Antibody Fv design against a Myxococcia DUF1844 protein

An arginine on a helix, with an acidic neighbour on either side, marks this site on a DUF1844 domain-containing protein from Myxococcia. The binder is an antibody Fv whose heavy and light chains both reach that arginine. All structures, and the effect of every sequence change, are inferred by computation rather than measured.

Target sequence: MKTEDKTNSNDSFPADEIPGINFSAFIFSLSHTANMQLEEAQNGGESGKAQLILAKQTIEILEMLKEKTQGNLERDEEKMLASLLFDLRMRFVEAKKKCI

Starting Fv: VH: QVQLQQSGTELKKPGASVKISCKATGYIFTADPMEWIKQRPGHGLEWIGEIDPLDNLKNYNENFKGKATFTANTSSNTVYMQLSSLTSEDSAVYYCARLDMETDNTYWGQGTLVTVSA VL: DIVMTQSQKFMSTSVGDRVSVTCKASQNVENDLAWYQEKPGQSPKTLIYSATTRNSGVPDRFTGSASGTDFTLTITNVQSEDLAEYFCQQIRRKPYTFGGGTKLEIK

Predicted structure:
């Protein structure tokens, strides 16, 4: 097991080595959050219902992004967003059935 | 087998409107947007815009804002394009085309001739 | 808007020849490029999508290639039925613009 404990406060932070965020990475992270919430919703009960609500909200954020970015997405971004929404909507329906 | 069946030839007077239909079969209608394309002799092909029948979101080429209006009817798997305030510049063949979101392949309708004449 | 340029408006060739139709994008479109064939009296048909993927039923003599923003449709062993107009289209960013077209004539 390696320890990576670094308490360096150096002003020469290696910013060039940090990969920039992009739209695809952003929506992928949102979809991952929704998937985790849908998996937790399978536990049922009040905790499961709460997770289902959070997943619904995350899906709604992605739907809002689709509308607000309309006409401004590159092809791969548009395809990815459509694919993520399709998959999440299907999983939401299945998770809702199990939670009830 | 994907098939896009468009409505027939239209002869119109200047100032009128026309509504062209495009009925889709052979795939899930709400899975892919429908594109609209104008072809005028000597002017090549122009992308008019698209409609996503899943959520009814529309995107228009700036050149066609105020000219073209898209609608969709998911009960009949049909998209429509209305062209308003017709002029001779609107005389063209209009195509619907399905742009497959998974493959990026494009499937073309047979075209609809619109002729605008006084 | 991304401008797609087909610099040759007309090309003339003979049966059995090799011909290349070119298309240049004004900015990077990755592989989001299609080639269409429009024969006289027919609607356009997709020959190539994703820059290099041959559509079902398209003969092997049609090949799409890409180098940066330069795209090429190569037709080997040209046949008389290849008499058509050829268009490129980018689908990278809306509006999804077309090239001006290249009419291929067969001597």
């Amino acid at each position: 097991m390696k320890t990576e404990d670094k308490t360096n406060s150096n002003d020469s932070f290696p910013a060039d080595e940090i990969p920039g965020i992009n739209f695809s990475a952003f929506i992928f992270s949102l979809s991952h959050t929704a998937n985790m919430q849908l998996e937790e919703a399978q536990n049922g009960g009040e905790s499961g219902k709460a997770q289902l609500i959070l997943a619904k909200q995350t899906i709604e954020i992605l739907e809002m992004l689709k509308e607000k970015t309309q006409g401004n997405l590159e092809r791969d971004e548009e395809k990815m967003l459509a694919s993520l929404l399709f998959d999440l909507r299907m999983r939401f329906v299945e998770a809702k059935k199990k939670c009830i | 087998q994907v098939q896009l069946q468009q409505s027939g030839t239209e002869l119109k007077k200047p100032g009128a409107s026309v509504k062209i239909s495009c009925k889709a079969t052979g795939y899930i209608f709400t899975a892919d947007p429908m594109e609209w394309i104008k072809q005028r002799p000597g002017h090549g092909l122009e992308w008019i815009g698209e409609i996503d029948p899943l959520d009814n979101l529309k995107n228009y080429n700036e050149n066609f804002k105020g000219k073209a209006t898209f609608t969709a009817n998911t009960s009949s798997n049909t998209v429509y394009m209305q062209l308003s305030s017709l002029t001779s510049e609107d005389s063209a063949v209009y195509y619907c085309a399905r742009l497959d979101m998974e493959t990026d392949n494009t499937y073309w309708g047979q075209g609809t001739l619109v002729t605008v004449s006084a | 808007d991304i401008v797609m340029t087909q610099s040759q408006k007309f090309m003339s060739t003979s049966v059995g020849d090799r011909v290349s139709v070119t298309c240049k994008a004004s900015q990077n479109v990755e592989n989001d490029l299609a080639w269409y064939q429009e024969k006289p009296g027919q609607s356009p048909k997709t020959l190539i999508y994703s820059a290099t993927t041959r559509n079902s039923g398209v003969p092997d003599r049609f090949t799409g290639s890409a180098s940066g923003t330069d795209f090429t449709l190569t037709i080997t062993n040209v046949q008389s039925e290849d008499l058509a107009e050829y268009f490129c289209q980018q689908i990278r960013r809306k509006p999804y613009t077309f090239g001006g077209g290249t009419k291929l004539e067969i001597k």

Numbering is sequential along each chain. Binder residues are labelled heavy or light, and the rest belong to the target. The arginine is R75, flanked by E74 and D76, with E78 and K79 further along its helix. Heavy CDR-H2 covers helical K66 and E67 and loop residue Q70. Each mutant is built on and compared with the template, the best design so far.

The first mutant combines heavy E102D in CDR-H3 with light D32E in CDR-L1. Heavy E102 only grazes K79, while light D32 rests against R75. Predicted binding shows a loss relative to the template. Heavy D102 stays peripheral, and light E32 still meets R75 but lies near D76, so the longer acid may be repelled. Heavy D104 also loses its packing against R75 and K79.

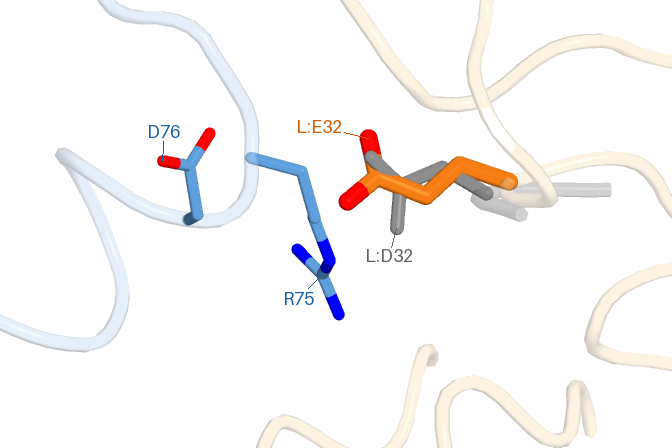
Light D32E beside target R75 and D76, with the old side chain gray, the new one orange and target residues blue. Only one of the repeated predictions is pictured each time, with dashes for its possible hydrogen bonds; a bond that most other predictions lack is treated as absent in the text.

Heavy L57T and light R93S replace a CDR-H2 leucine lying across K66, E67 and Q70, and a CDR-L3 arginine salt-bridged to E74. This mutant is predicted to bind far less strongly. The threonine reaches only Q70, the serine hardly meets E74, and heavy D104 stops packing against R75. Reduced burial and the missing charge pair could both contribute.

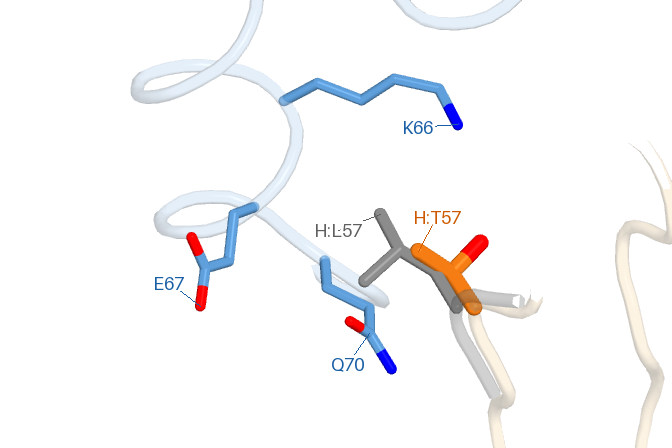
Heavy L57T with target K66, E67 and Q70.

Heavy D55Y in CDR-H2 and light R93E alter two salt-bridging residues, the partners of K66 and E74 respectively. Set against the template, the pair is predicted to underperform. The tyrosine lies against E63 and K66, while the glutamate puts negative charge beside E74. The added packing apparently cannot repay two lost bridges and a likely repulsion.

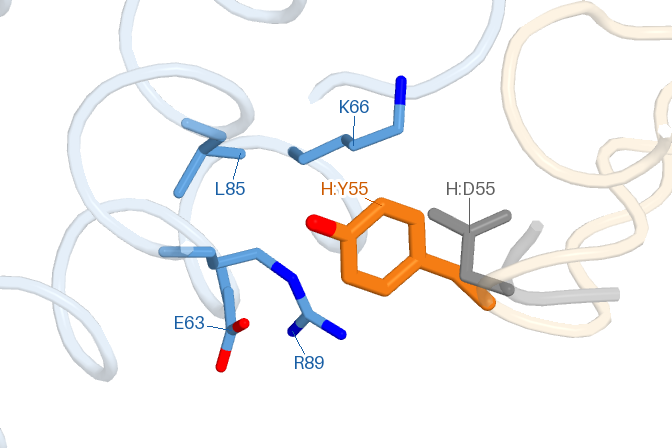
Heavy D55Y with target E63, K66, L85 and R89.

In CDR-H3, heavy D100Q accompanies heavy D104W. Heavy D100 has a backbone hydrogen bond with R75, and heavy D104 packs and forms salt bridges with both R75 and K79. The result for computed binding is a large loss. The Fv cannot be placed reliably, so its new contacts are unknown. A bulky, neutral ring is plausibly a poor substitute for an acid serving two positive residues.

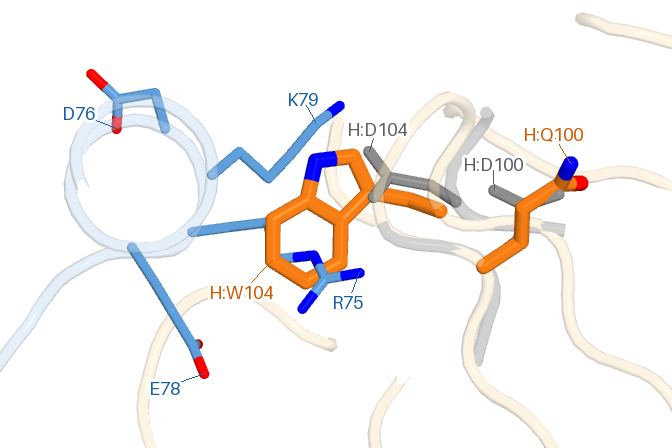
Heavy D104W and D100Q, laid onto the template's pose, with target R75, D76, E78 and K79.

Light R92S and light Y96W both fall in CDR-L3. Light R92 lies against E74, bridges to E74 and D76, and shares a backbone-to-backbone hydrogen bond with R75; light Y96 hydrogen-bonds to E78. The mutant is expected to bind much more weakly. Both new residues merely brush the target, and R75 loses its contacts with heavy D100 and light I91. Heavy L54 and D55 now reach R89, suggesting that the Fv shifts as its hold around R75 loosens.

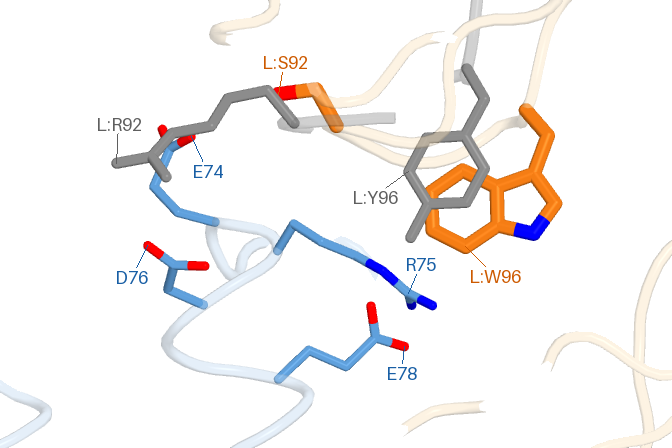
Light R92S and Y96W with target E74, R75, D76 and E78.

Heavy L57F puts a ring in place of the leucine covering K66, E67 and Q70, and light R93T replaces a salt-bridge partner of E74. These swaps fall far behind the template in the prediction. No dependable arrangement emerges. Threonine cannot supply the charge, and phenylalanine may fit poorly, but their effects cannot be separated.

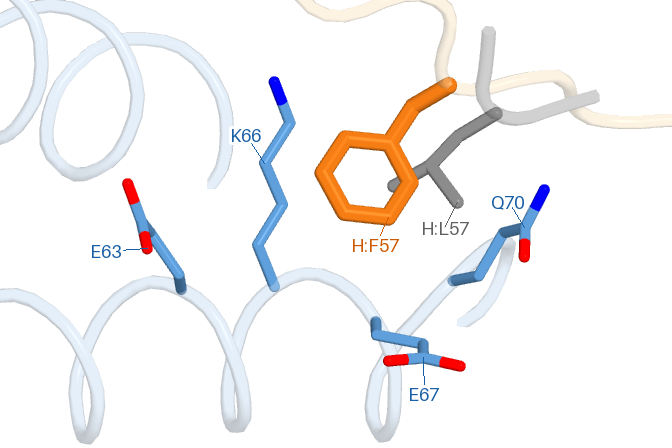
Heavy L57F with target E63, K66, E67 and Q70.

Heavy M34I changes a CDR-H1 residue with no consistent target contact, while heavy D100T changes one with a backbone hydrogen bond to R75. Modelled binding comes out about level with the template. Heavy I34 stays out of the interface and heavy T100 keeps the bond, which appears not to need an aspartate side chain. Neither swap is kept.

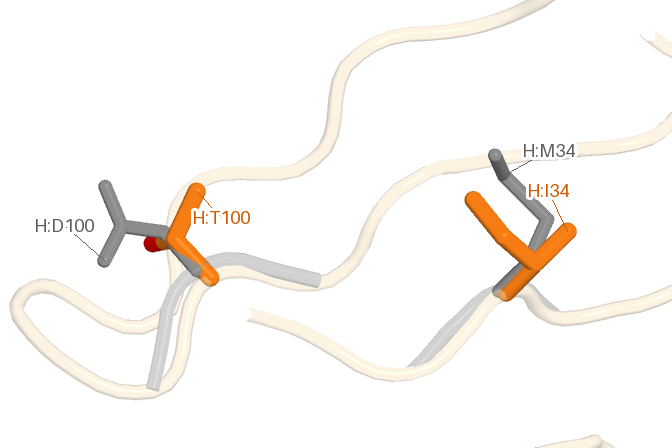
Heavy D100T and M34I, with no target residue near enough to draw.

Heavy D55N, M101F and E102K come together. The aspartate pairs with K66, the CDR-H3 methionine lies along E78 and K79, and the glutamate skims K79. This mutant is predicted to bind far less strongly. Phenylalanine spreads across R75, E78, K79 and A82, but asparagine scarcely reaches K66 and the new lysine remains marginal. The lost bridge, or positive charge near K79, may outweigh the broader packing.

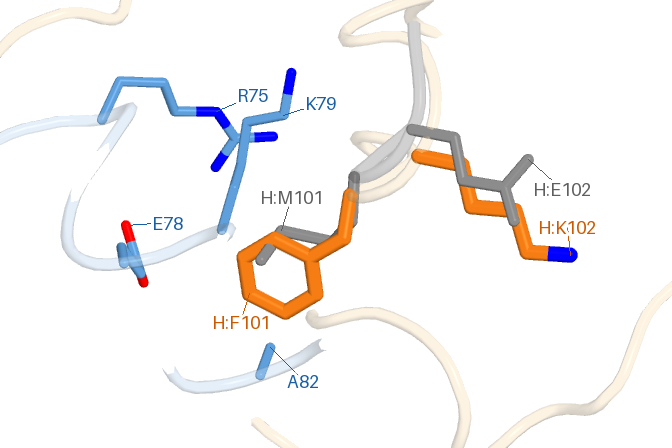
Heavy M101F and E102K with target R75, E78, K79 and A82.

Heavy M101L and light Y96E replace the methionine against E78 and K79 and the tyrosine hydrogen-bonded to E78. The pair is predicted to outperform the template, and both swaps are carried forward. Leucine keeps the same packing partners, while light E96 makes no lasting target contact. The less flexible leucine may cost less to hold in place, but the contacts do not explain the gain.

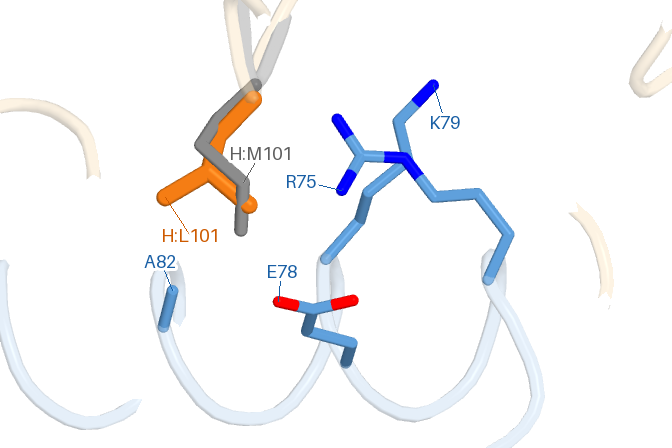
Heavy M101L with target R75, E78, K79 and A82.

The next mutant carries heavy K58R, heavy L101V and light D32A. Heavy K58 has a backbone hydrogen bond to Q70, heavy L101 covers E78 and K79, and light D32 meets R75. Computed binding shows a large loss. Heavy R58 keeps the bond, but valine and alanine hardly reach the target and are probably too short. D76 also loses its bridge with light R92 and now has acidic light E30 nearby.

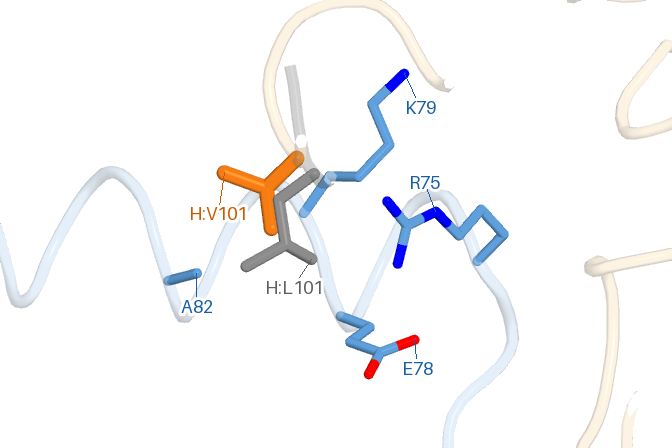
Heavy L101V with target R75, E78, K79 and A82.

Heavy L57Q, N59Y and L101P change residues that sit against K66 and E67, against Q70, and against E78 and K79, respectively. The mutant is expected to bind much more weakly. Its placement is too uncertain to read contacts from. Proline may distort CDR-H3, and the swaps in CDR-H2 may disturb that loop's fit.

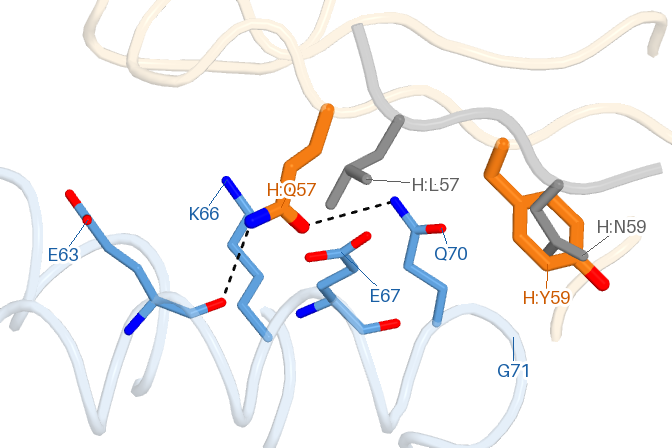
Heavy L57Q and N59Y with target E63, K66, E67, Q70 and G71.

Heavy N59S shortens a residue resting on Q70, and light R92K replaces the arginine that bridges E74 and D76 and bonds to the R75 backbone. This set comes out ahead in the prediction and becomes the template. Serine still meets Q70, and lysine keeps all but the D76 bridge. Q70 gains packing from heavy L57 and loses its bond with heavy K58. A small resettling may help, though these contacts offer no clear cause.

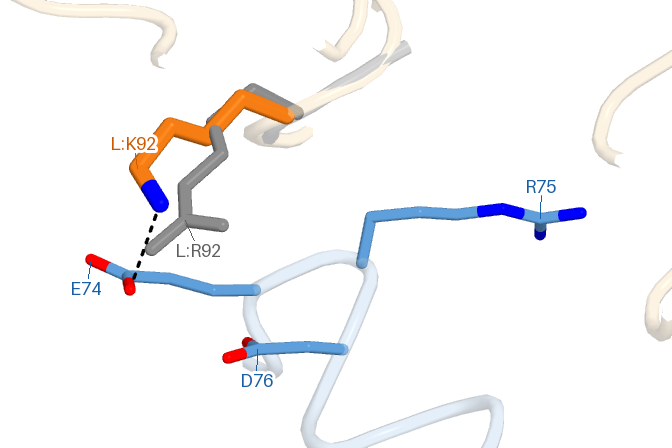
Light R92K with target E74, R75 and D76.

Heavy L57K, S59T and L101W replace the leucine over K66, E67 and Q70, the serine beside Q70, and the leucine on E78 and K79. Predicted binding drops far below the template's. The complex has no trustworthy pose. Lysine could be repelled by K66, and tryptophan may be too large to lie against the helix.

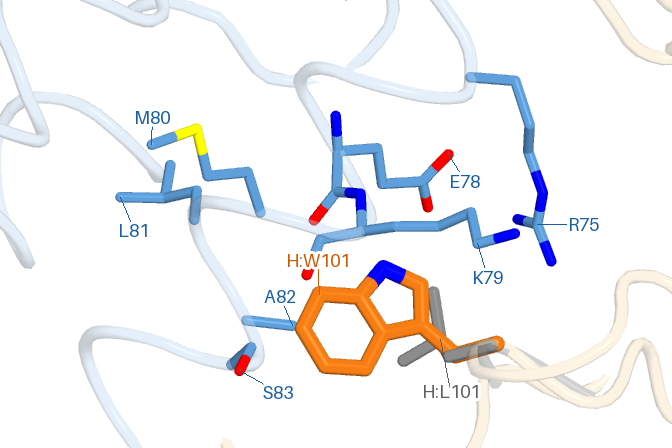
Heavy L101W, laid onto the template's pose, with target residues including R75, E78, K79 and A82.

Heavy L99T and D100S are combined with light E30K in CDR-L1. Heavy L99 leans on R75, heavy D100 makes its backbone bond there, and light E30 has no regular contact. This mutant is predicted to bind more strongly, and all three swaps enter the template. Heavy T99 only grazes R75, heavy S100 keeps the bond, and light K30 forms a salt bridge with D76. Giving D76 a partner again is a plausible cause, although no mutant isolates it.

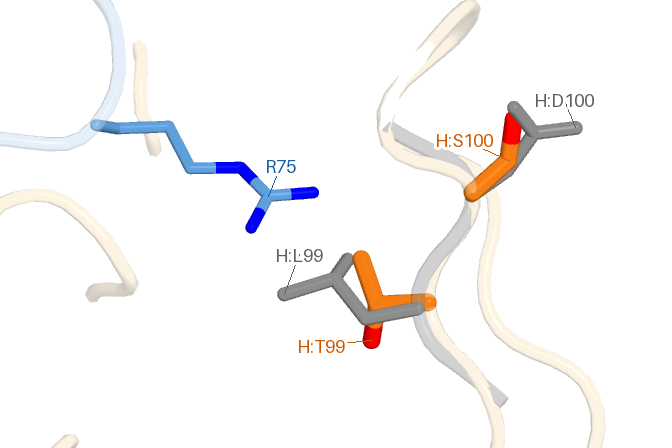
Heavy D100S and L99T with target R75.

Heavy L57Y and L101Q replace two leucines, one now on K66 and E67, the other on E78 and K79. The pair is predicted to underperform the template by a wide margin. Tyrosine covers E67 and Q70 but leaves K66, heavy S59 loses Q70, and glutamine only skims its stretch of helix. Leucine may better suit the nonpolar stems of these charged target side chains.

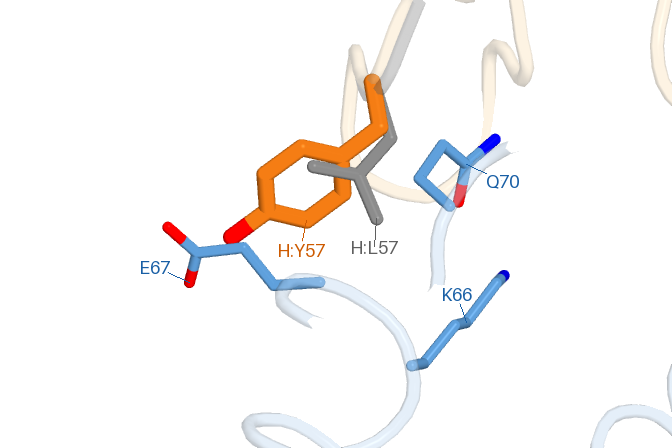
Heavy L57Y with target K66, E67 and Q70.

Heavy P33Y enlarges a CDR-H1 residue that just brushes E78, and heavy S59L enlarges the serine against Q70. Modelled binding shows a loss relative to the template. Tyrosine now presses on E78, leucine reaches Q70 and G71, and heavy K58 and light K92 regain contacts. However, heavy L101 loses E78 and light K94 comes near the like charge of R75, which may outweigh the additions.

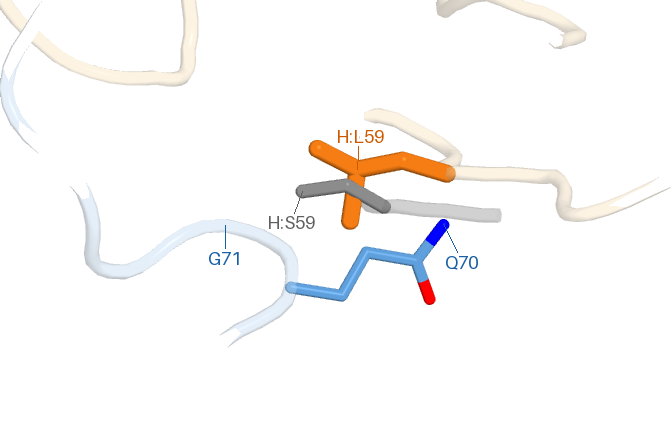
Heavy S59L with target Q70 and G71.

The best design carries heavy N59S, L99T, D100S and M101L with light E30K, R92K and Y96E. It is predicted to bind far better than the starting Fv, and its interface is modelled with confidence.

Final Fv: VH: QVQLQQSGTELKKPGASVKISCKATGYIFTADPMEWIKQRPGHGLEWIGEIDPLDNLKSYNENFKGKATFTANTSSNTVYMQLSSLTSEDSAVYYCARTSLETDNTYWGQGTLVTVSA VL: DIVMTQSQKFMSTSVGDRVSVTCKASQNVKNDLAWYQEKPGQSPKTLIYSATTRNSGVPDRFTGSASGTDFTLTITNVQSEDLAEYFCQQIKRKPETFGGGTKLEIK

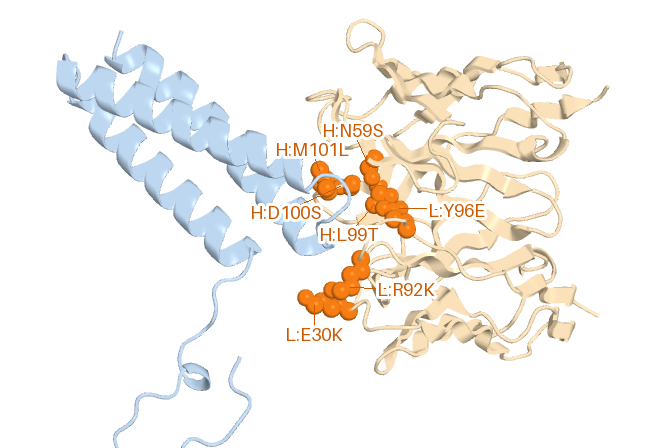
The whole final complex, with the target pale blue, the binder pale orange and side chains that differ from the start as orange spheres.

The predictions favor a binder that matches this target's charges patch by patch. On the light chain, K30 pairs with target D76, K92 and R93 with target E74, and K94 with target E78. On the heavy chain, D52 and D55 pair with target K66, and D104 with target R75 and K79. R75 is further held by light D32 and I91 and by backbone hydrogen bonds involving light 92 and heavy 100, where aspartate, threonine and serine all keep the bond.

For packing, the predictions favor medium-sized aliphatic side chains, with leucine at heavy 57 and 101, and a small polar residue at heavy 59. Every mutant carries several swaps, so these preferences are inferred from combinations. They argue against rings, shorter side chains or polar groups in place of those leucines, against resizing light D32, and against removing the charge at heavy 55, heavy 104, light 92 or light 93.